Side-chain swaps in a nanobody against an Aeromicrobium barrel protein

The target is a stress-response A/B barrel domain-containing protein from Aeromicrobium.

Target sequence: MTQVVHTVLFELDPEQPDAVDAAVDALRALRSLPGVISMTVGPNVSPEGLAQGYTHALVAVFGSAADRDHYLTAPEHVAAVELLQPCLRHVAVVDVDVDVDVEA

Starting nanobody, numbered sequentially rather than by an antibody scheme: EVQLLESGGGEVQPGGSLRLSCAASGFTLSDYAMHWYRQAPGKQREWVSTIVTSGTTVYAESVKGRFTISRDNAKNTLYLQMSSLRAEDTAVYYCARSFPHFPRETVWGQGTLVTVKP

Predicted complex (target, then binder):
Amino acid sequence: MTQVVHTVLFELDPEQPDAVDAAVDALRALRSLPGVISMTVGPNVSPEGLAQGYTHALVAVFGSAADRDHYLTAPEHVAAVELLQPCLRHVAVVDVDVDVDVEA
Amino acid sequence: EVQLLESGGGEVQPGGSLRLSCAASGFTLSDYAMHWYRQAPGKQREWVSTIVTSGTTVYAESVKGRFTISRDNAKNTLYLQMSSLRAEDTAVYYCARSFPHFPRETVWGQGTLVTVKP
């Protein structure tokens, strides 16, 4: 089966700490949506000096491209994107297909 | 032309209340996330509250429980009901429209001044 790994890099404005907190909370709540196998949202802790201004990341794994597509249109996802607007400076998205072996 | 016009600011004593209005023209207000921001003298503009397109409301921790964002779709108007006002709430208040799904230019009003007297 083919899973989708959805990676989002955010540059969130540190001068808007309440907006950052609200946006991160809304993003983390998306973990409970149908089709989400796993989700991590957190600050960028990379020590390499290659962050390029990105302050946070979301990494989600979906069971299929269809699951990812349904997630992107869910009302909760729309609300989280809307809550990013007060603090979002820059965003980049990369989705990768991953073939996994299923036992049974 | 897309425009936002704030009103309802003024001087108020600590503990008092005001209701700010933001009249929208050139677009349907309920199709967009709408926000209130404020900017005190010498400080950066800071986010206060958002009402998302579905109607869910979210507040900065500093105003939670004291401010209420709402909209009247028939009047195409956004509101901020402020109560239990404090000196630190003194600022120019702005309404703003953002685009859902993708980053893009925020549309701003011209602002309305709220002064909470010591």

All structures and effects on binding described here are computed estimates, and none has been tested experimentally.

The first variant carries F99V/H101Y in CDR3, and the predicted verdict is a large stabilization of binding over the starting design. Binder H101 has no persistent partner, whereas Y101 lies against target V81 and V91 and hydrogen-bonds through its backbone to target Q85. Binder position 99 only grazes Q85 with either side chain. An aromatic ring covering two valines is a plausible benefit, but the swaps come together, so neither can take the credit. This variant becomes the baseline, the best design so far, on which further swaps are made.

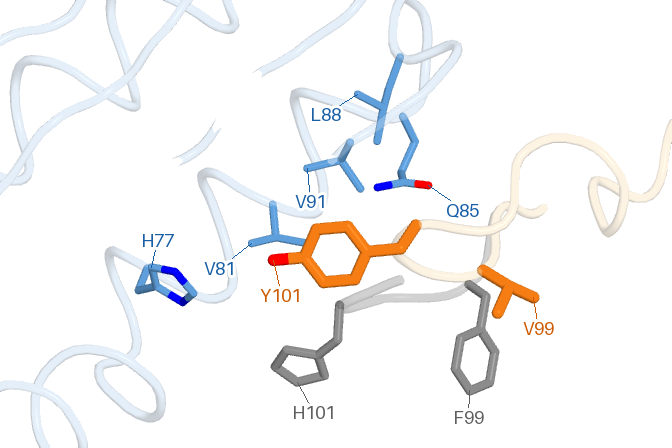
F99V/H101Y near target V81, Q85 and V91, with the old binder laid onto the new pose, old side chains in gray, new ones in orange and target residues in blue. Only one of the repeated predictions is pictured each time, with dashes for its possible hydrogen bonds; a bond that most other predictions lack is treated as absent in the text.

The V52T variant is predicted to bind the target about as well as the baseline. At this CDR2 position, valine and threonine both rest against E82 and L83 on a target helix. The two are branched and similar in size, which suggests that a hydroxyl is tolerated when the shape is preserved. The baseline keeps V52.

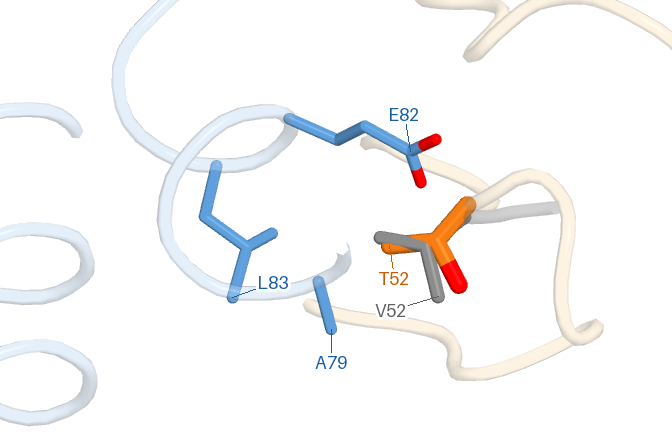
V52T beside target A79, E82 and L83.

Next to the baseline, the S54A variant is expected to bind better. The swap removes a hydroxyl from CDR2, but neither serine nor alanine is in steady contact with the target, so the contacts do not explain the gain. S54A is carried forward.

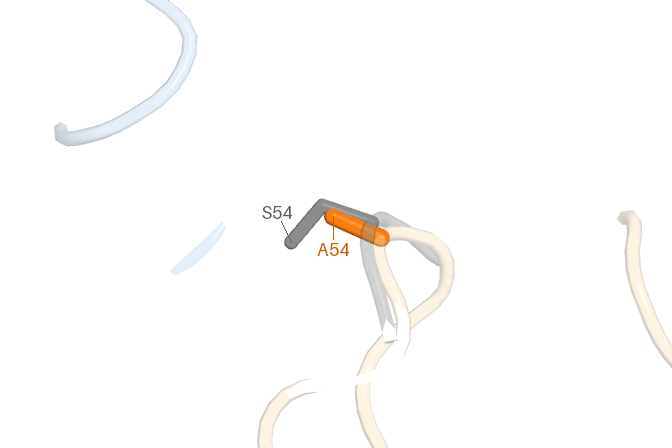
S54A, with no target residue close enough to be drawn.

What is modeled next is H35F/V52R, and it appears to impair binding severely. In the baseline, H35 of CDR1 sits against target P86, and V52 against target E82 and L83. The variant cannot be placed reliably, so its contacts are unknown. Arginine may be too long for the space that valine fills, or phenylalanine may lack a polar group that the site needs. Neither swap is kept.

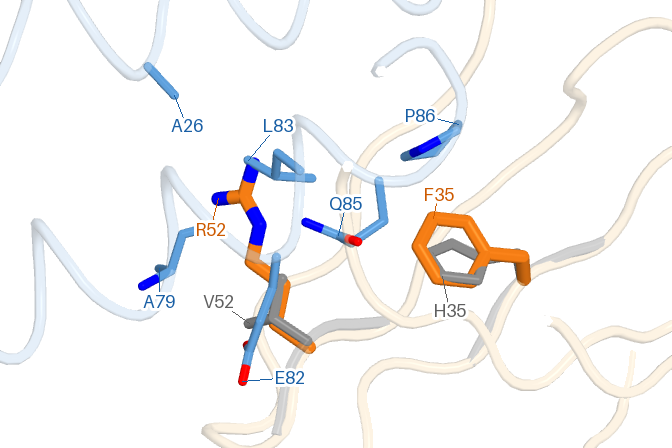
H35F/V52R laid onto the earlier design's pose, near target E82, L83 and P86.

Binding is evaluated for A33H/T53R, which is predicted to hurt it greatly. Both original residues meet target E82: A33 of CDR1 lies against it, while T53 of CDR2 adds hydrogen bonds from backbone and side chain. The variant yields no trustworthy arrangement. Although arginine might seem a good match for a glutamate, enlarging both residues probably crowds a closely fitted site. The baseline stands.

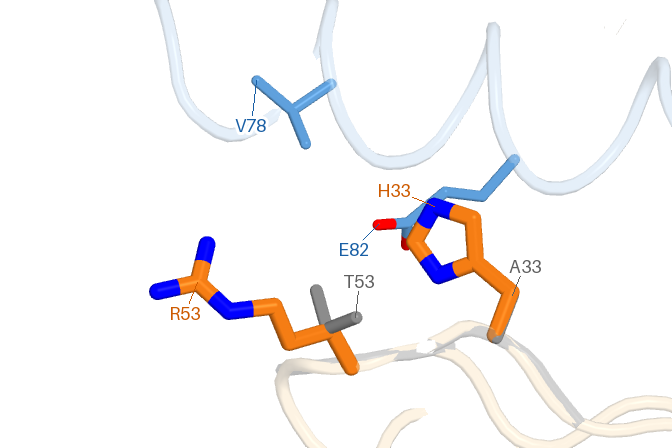
A33H/T53R laid onto the earlier design's pose, near target V78 and E82.

For T53A/P103M, the computed verdict is strongly destabilizing for binding. Binder P103 in CDR3 only brushes target L88 and R89, whereas T53 is closely engaged with target E82. How the variant sits is uncertain, but alanine cannot supply threonine's side-chain hydrogen bond. That loss is a likely cause, although replacing a proline could also loosen CDR3. The pair is discarded.

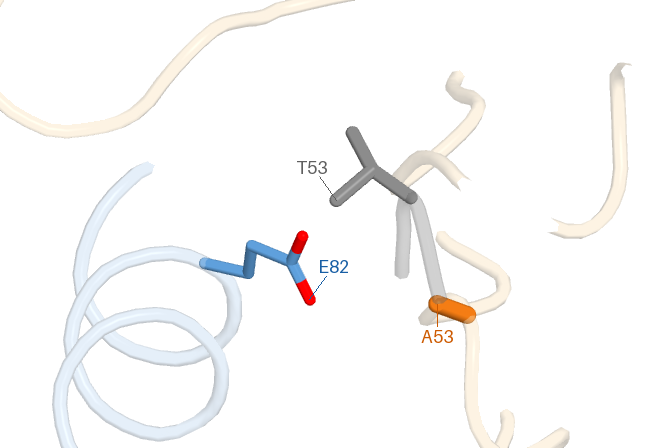
T53A beside target E82.

The T53L/V99I variant is predicted to bind far worse than the baseline. Binder L53 retains the backbone hydrogen bond to target E82 but loses the side-chain bond and the packing, while I99, like V99, hardly reaches target Q85. Although the swaps are not separated, every replacement of T53 has come with a large loss, suggesting that the glutamate favors a small hydroxyl-bearing partner. Neither swap is retained.

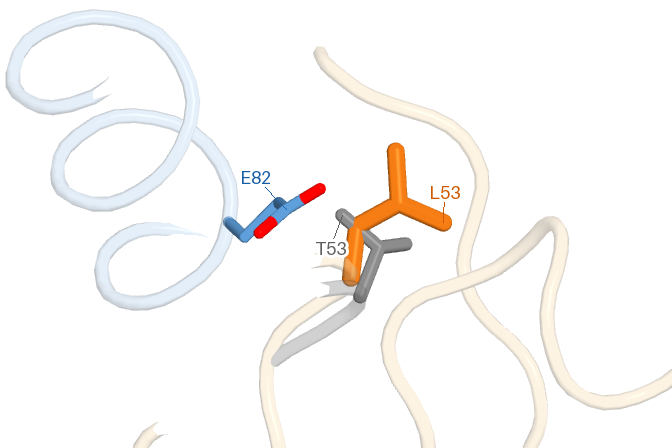
T53L beside target E82.

Compared with the baseline, V58Y/F102R binds better in the model. In CDR2, Y58 lies against target L83 as valine did, and in CDR3, R102 remains as marginal to target Q85 as phenylalanine was. Elsewhere, binder V52 exchanges target L83 for A79, and binder E61 loses a backbone hydrogen bond to target D18. The broad tyrosine ring may cover the leucine more fully, though a contribution from arginine cannot be excluded. Both swaps enter the baseline.

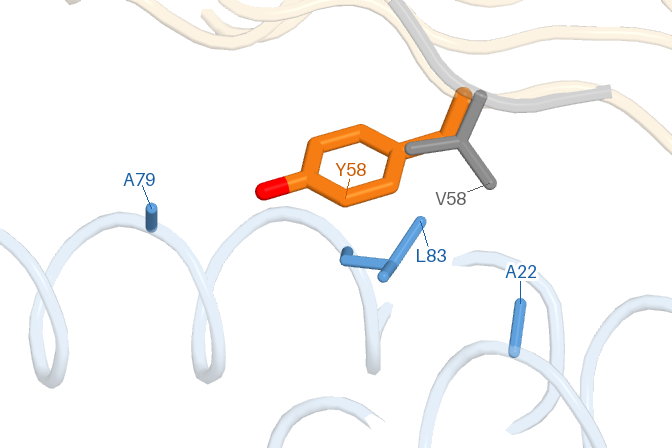
V58Y near target A22, A79 and L83.

Modeling S98T/V99L suggests that it leaves binding essentially unaffected. In CDR3, T98 rests on target Q85 just as serine does, and L99 stays at the fringe of that same residue. Each swap adds a little bulk without finding a new partner, which is consistent with the neutral result. The baseline is unchanged.

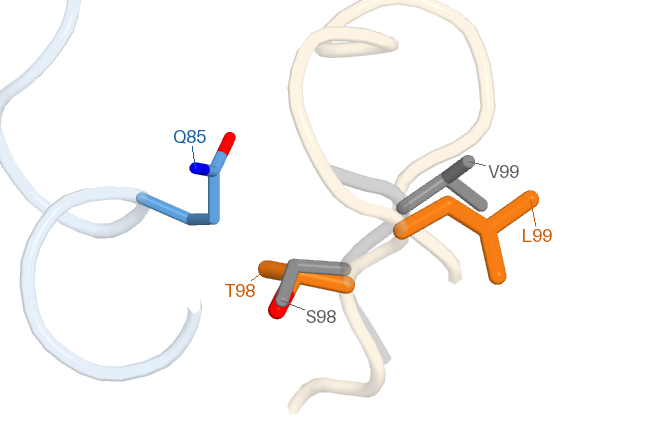
S98T/V99L beside target Q85.

Evaluation of S98L indicates that it helps predicted binding. Where serine meets only target Q85, leucine also reaches P86, just past the end of the helix. Binder P100 gains contact with target V81 and Q85, while binder T53 loses its packing against target E82 but keeps its hydrogen bonds. Leucine's longer nonpolar side chain seems to fill space that neither serine nor threonine can reach. S98L joins the baseline.

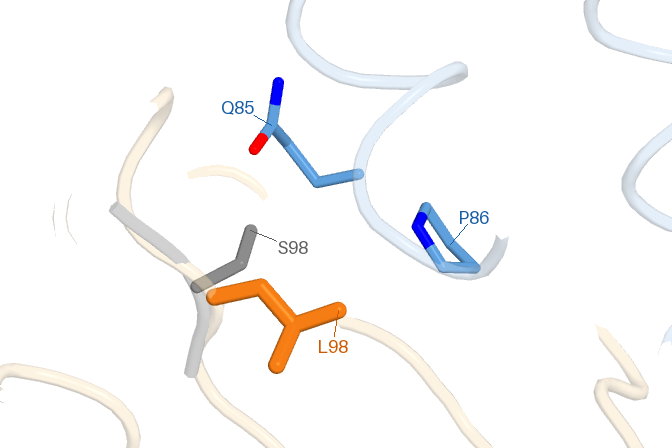
S98L beside target Q85 and P86.

For Y101S, the predicted verdict is neutral for binding. Binder Y101 touches target V81, L88 and V91 and makes a backbone hydrogen bond to Q85, whereas serine holds no lasting contact. However, binder H35 gains a hydrogen bond to target Q85, binder Y37 gains one to the backbone of target P86, and T53 again lies against target E82. These may compensate, and the tyrosine appears less necessary in this baseline than its contacts suggest. With no improvement, Y101 stays.

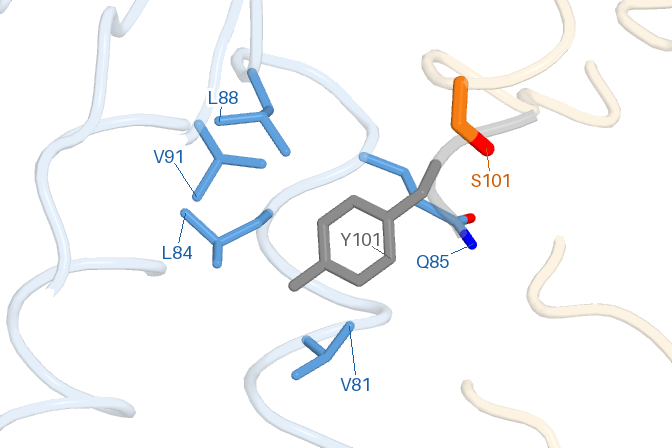
Y101S near target V81, Q85, L88 and V91.

The A33V variant is expected to bind the target far worse. Valine keeps alanine's contact with target E82 and adds Q85, which binder H35 now also engages. Meanwhile, binder L98 loses target P86, and binder P100 and Y101 both lose target V81. The branched side chain may act as a wedge that displaces CDR3, so a local gain in contact can accompany a poorer overall fit. A33 is retained.

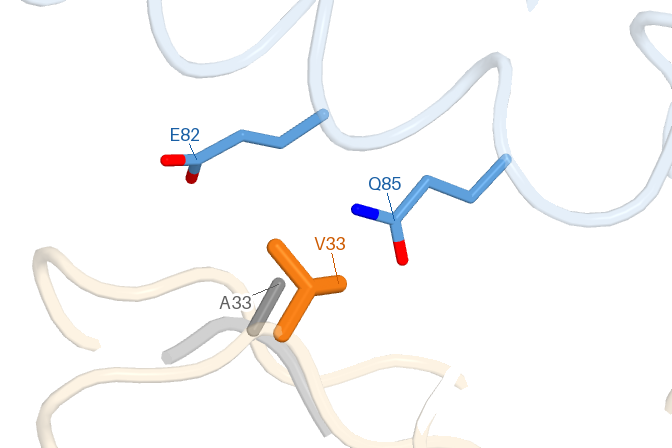
A33V beside target E82 and Q85.

Set against the baseline, the P100F variant is predicted to bind worse. Proline in CDR3 rests on V81, E82 and Q85 of the target helix, whereas phenylalanine lies along target L88, R89, H90 and V91. Binder Y101 gains a hydrogen bond to the backbone of V91 but gives up V81, L88 and its bond to Q85. The loop appears to trade its seat on the helix for a less favorable one, and the swap is dropped.

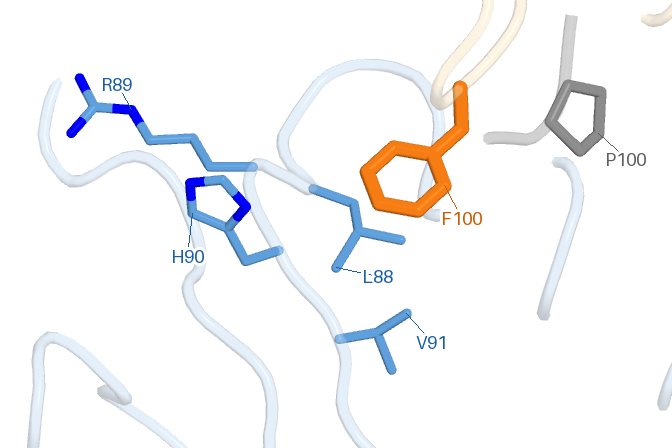
P100F near target L88, R89, H90 and V91, with the old binder laid onto the new pose.

The case modeled here is P100E/Y101L, which appears to impair binding. Binder E100 touches and hydrogen-bonds to target Q85 but lacks proline's contacts with V81 and E82. Binder L101 meets target L88 and R89, losing V81, V91 and the backbone bond to Q85. Since serine is tolerated at position 101, the proline replacement is the likelier cause, though this pair does not isolate it. The baseline remains as it is.

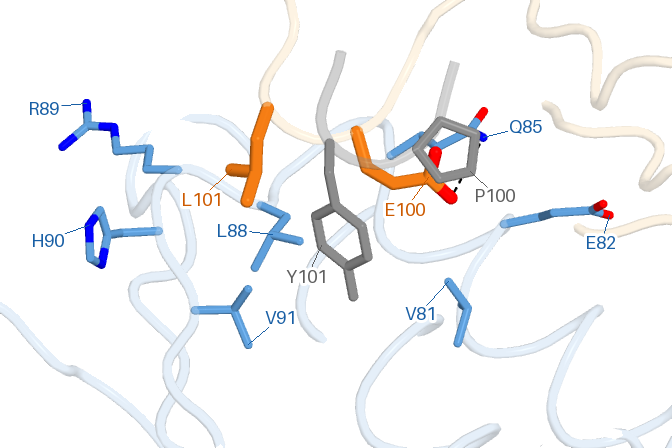
P100E/Y101L near target V81, E82, Q85, L88 and R89, with the old binder laid onto the new pose.

Binding is computed for H35F/T50N, which hurts it badly. In the baseline, H35 meets target P86, and T50 of CDR2 meets target L83. No dependable placement emerges for the variant. Asparagine may be too polar a neighbor for leucine, and both variants containing H35F fare poorly, but neither swap is examined alone. Both are set aside.

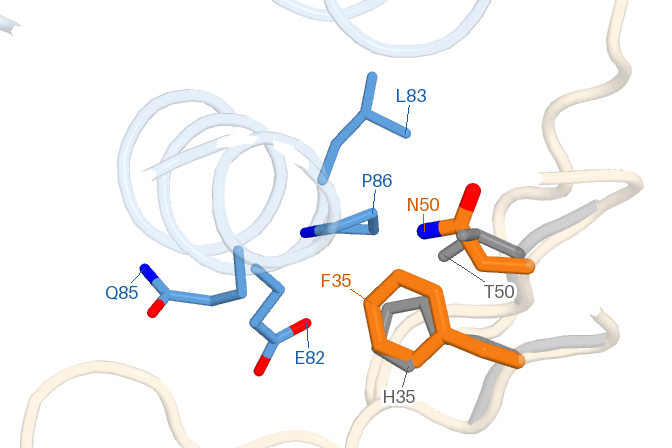
H35F/T50N laid onto the earlier design's pose, near target L83, Q85 and P86.

With T50F/V52N, the modeled verdict is a large destabilization of binding. Binder T50 and V52 normally present compact, branched side chains to the helix, the former at target L83 and the latter at A79 and E82. The variant's position on the target is unresolved. A phenyl ring may overfill this space, and asparagine may fail to mimic valine's shape as threonine can. The pair is not adopted.

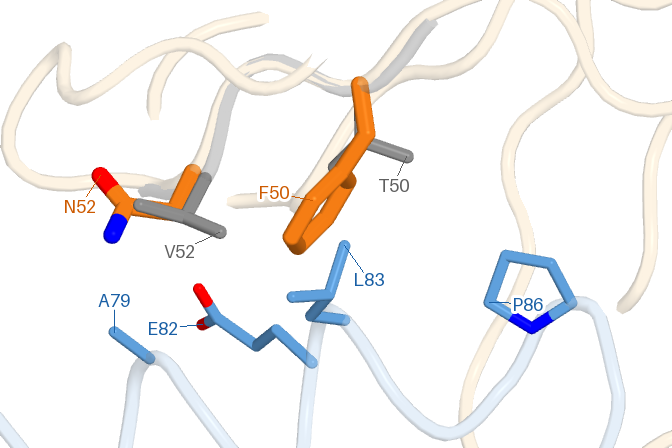
T50F/V52N laid onto the earlier design's pose, near target A79, E82 and L83.

The P100Y variant is predicted to bind the target worse. Like phenylalanine, tyrosine leaves the helix for target L88, R89, H90 and V91, here adding a hydrogen bond to the R89 backbone. Binder Y101 again loses target V81, L88 and its bond to Q85. New hydrogen bonds from binder H35 and Y37 apparently do not make up for the rearrangement, and P100 stays.

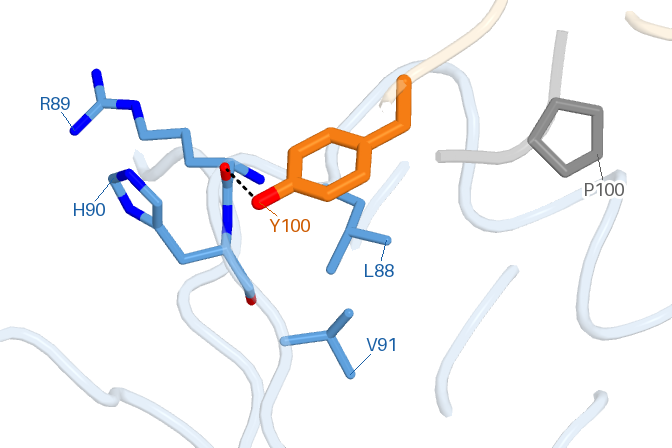
P100Y near target L88, R89, H90 and V91, with the old binder laid onto the new pose.

Relative to the baseline, P100G is expected to bind worse. Glycine only skims target Q85 and L88, and binder Y101 loses target V81 and its backbone bond to Q85. Because removing the side chain is unfavorable too, excess bulk cannot be the whole explanation at this position. More probably, proline's ring both fits the helix and restrains the loop. The swap is not kept.

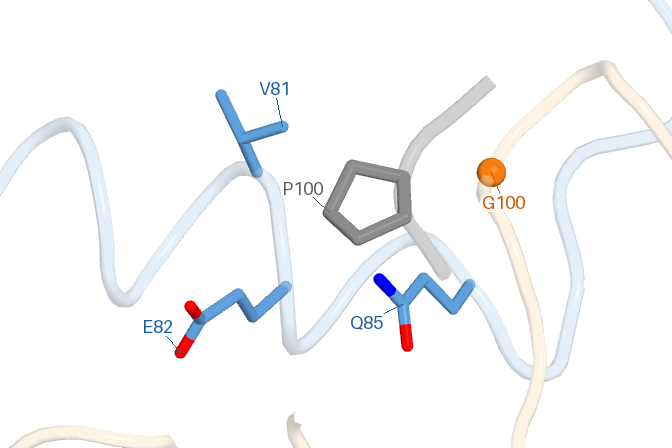
P100G near target V81, E82 and Q85.

The best design overall is S54A/V58Y/S98L/F99V/H101Y/F102R. It is predicted to bind far better than the starting nanobody, and its interface is modeled with confidence.

Final sequence: EVQLLESGGGEVQPGGSLRLSCAASGFTLSDYAMHWYRQAPGKQREWVSTIVTAGTTYYAESVKGRFTISRDNAKNTLYLQMSSLRAEDTAVYYCARLVPYRPRETVWGQGTLVTVKP

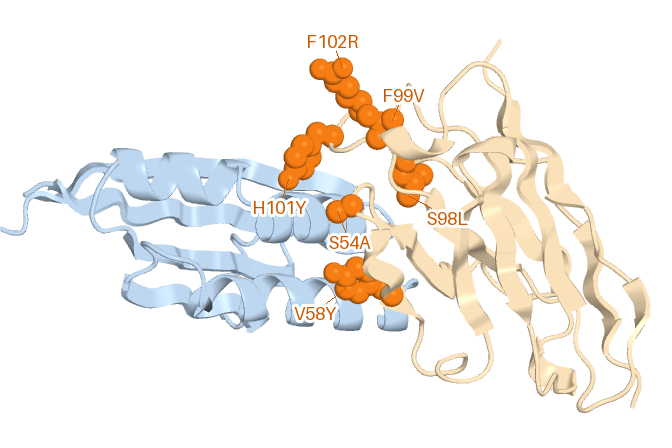
The whole final complex, with the target in pale blue, the binder in pale orange and the side chains that differ from the start as orange spheres.

The predictions favor a binder that fits closely around the target helix from A79 to Q85 and the adjoining P86. Target E82 is best served by a small alanine at binder position 33 and a hydrogen-bonding threonine at 53. Target A79 and L83 suit compact side chains at binder 50 and 52, with tyrosine at 58 favored as part of a pair with R102. Around target V81, Q85 and P86, the preferred binder residues are leucine at 98 and proline at 100, with histidine retained at 35. Binder framework residues Y37, R45, W47 and A60 complete the interface at target Q16, D18, A19, A22 and P86, although no variant probes them.

The models are more permissive at binder position 101, where serine can stand in for tyrosine, and they prefer alanine to serine at 54 for reasons the contacts do not reveal. They argue against enlarging A33 or replacing P100 and, on the evidence of paired swaps, against removing the T53 hydroxyl, placing phenylalanine at 35, or putting bulky or amide side chains at 50 and 52. Added nonpolar surface is favored where it extends the fit around the helix, and disfavored where it draws CDR3 away.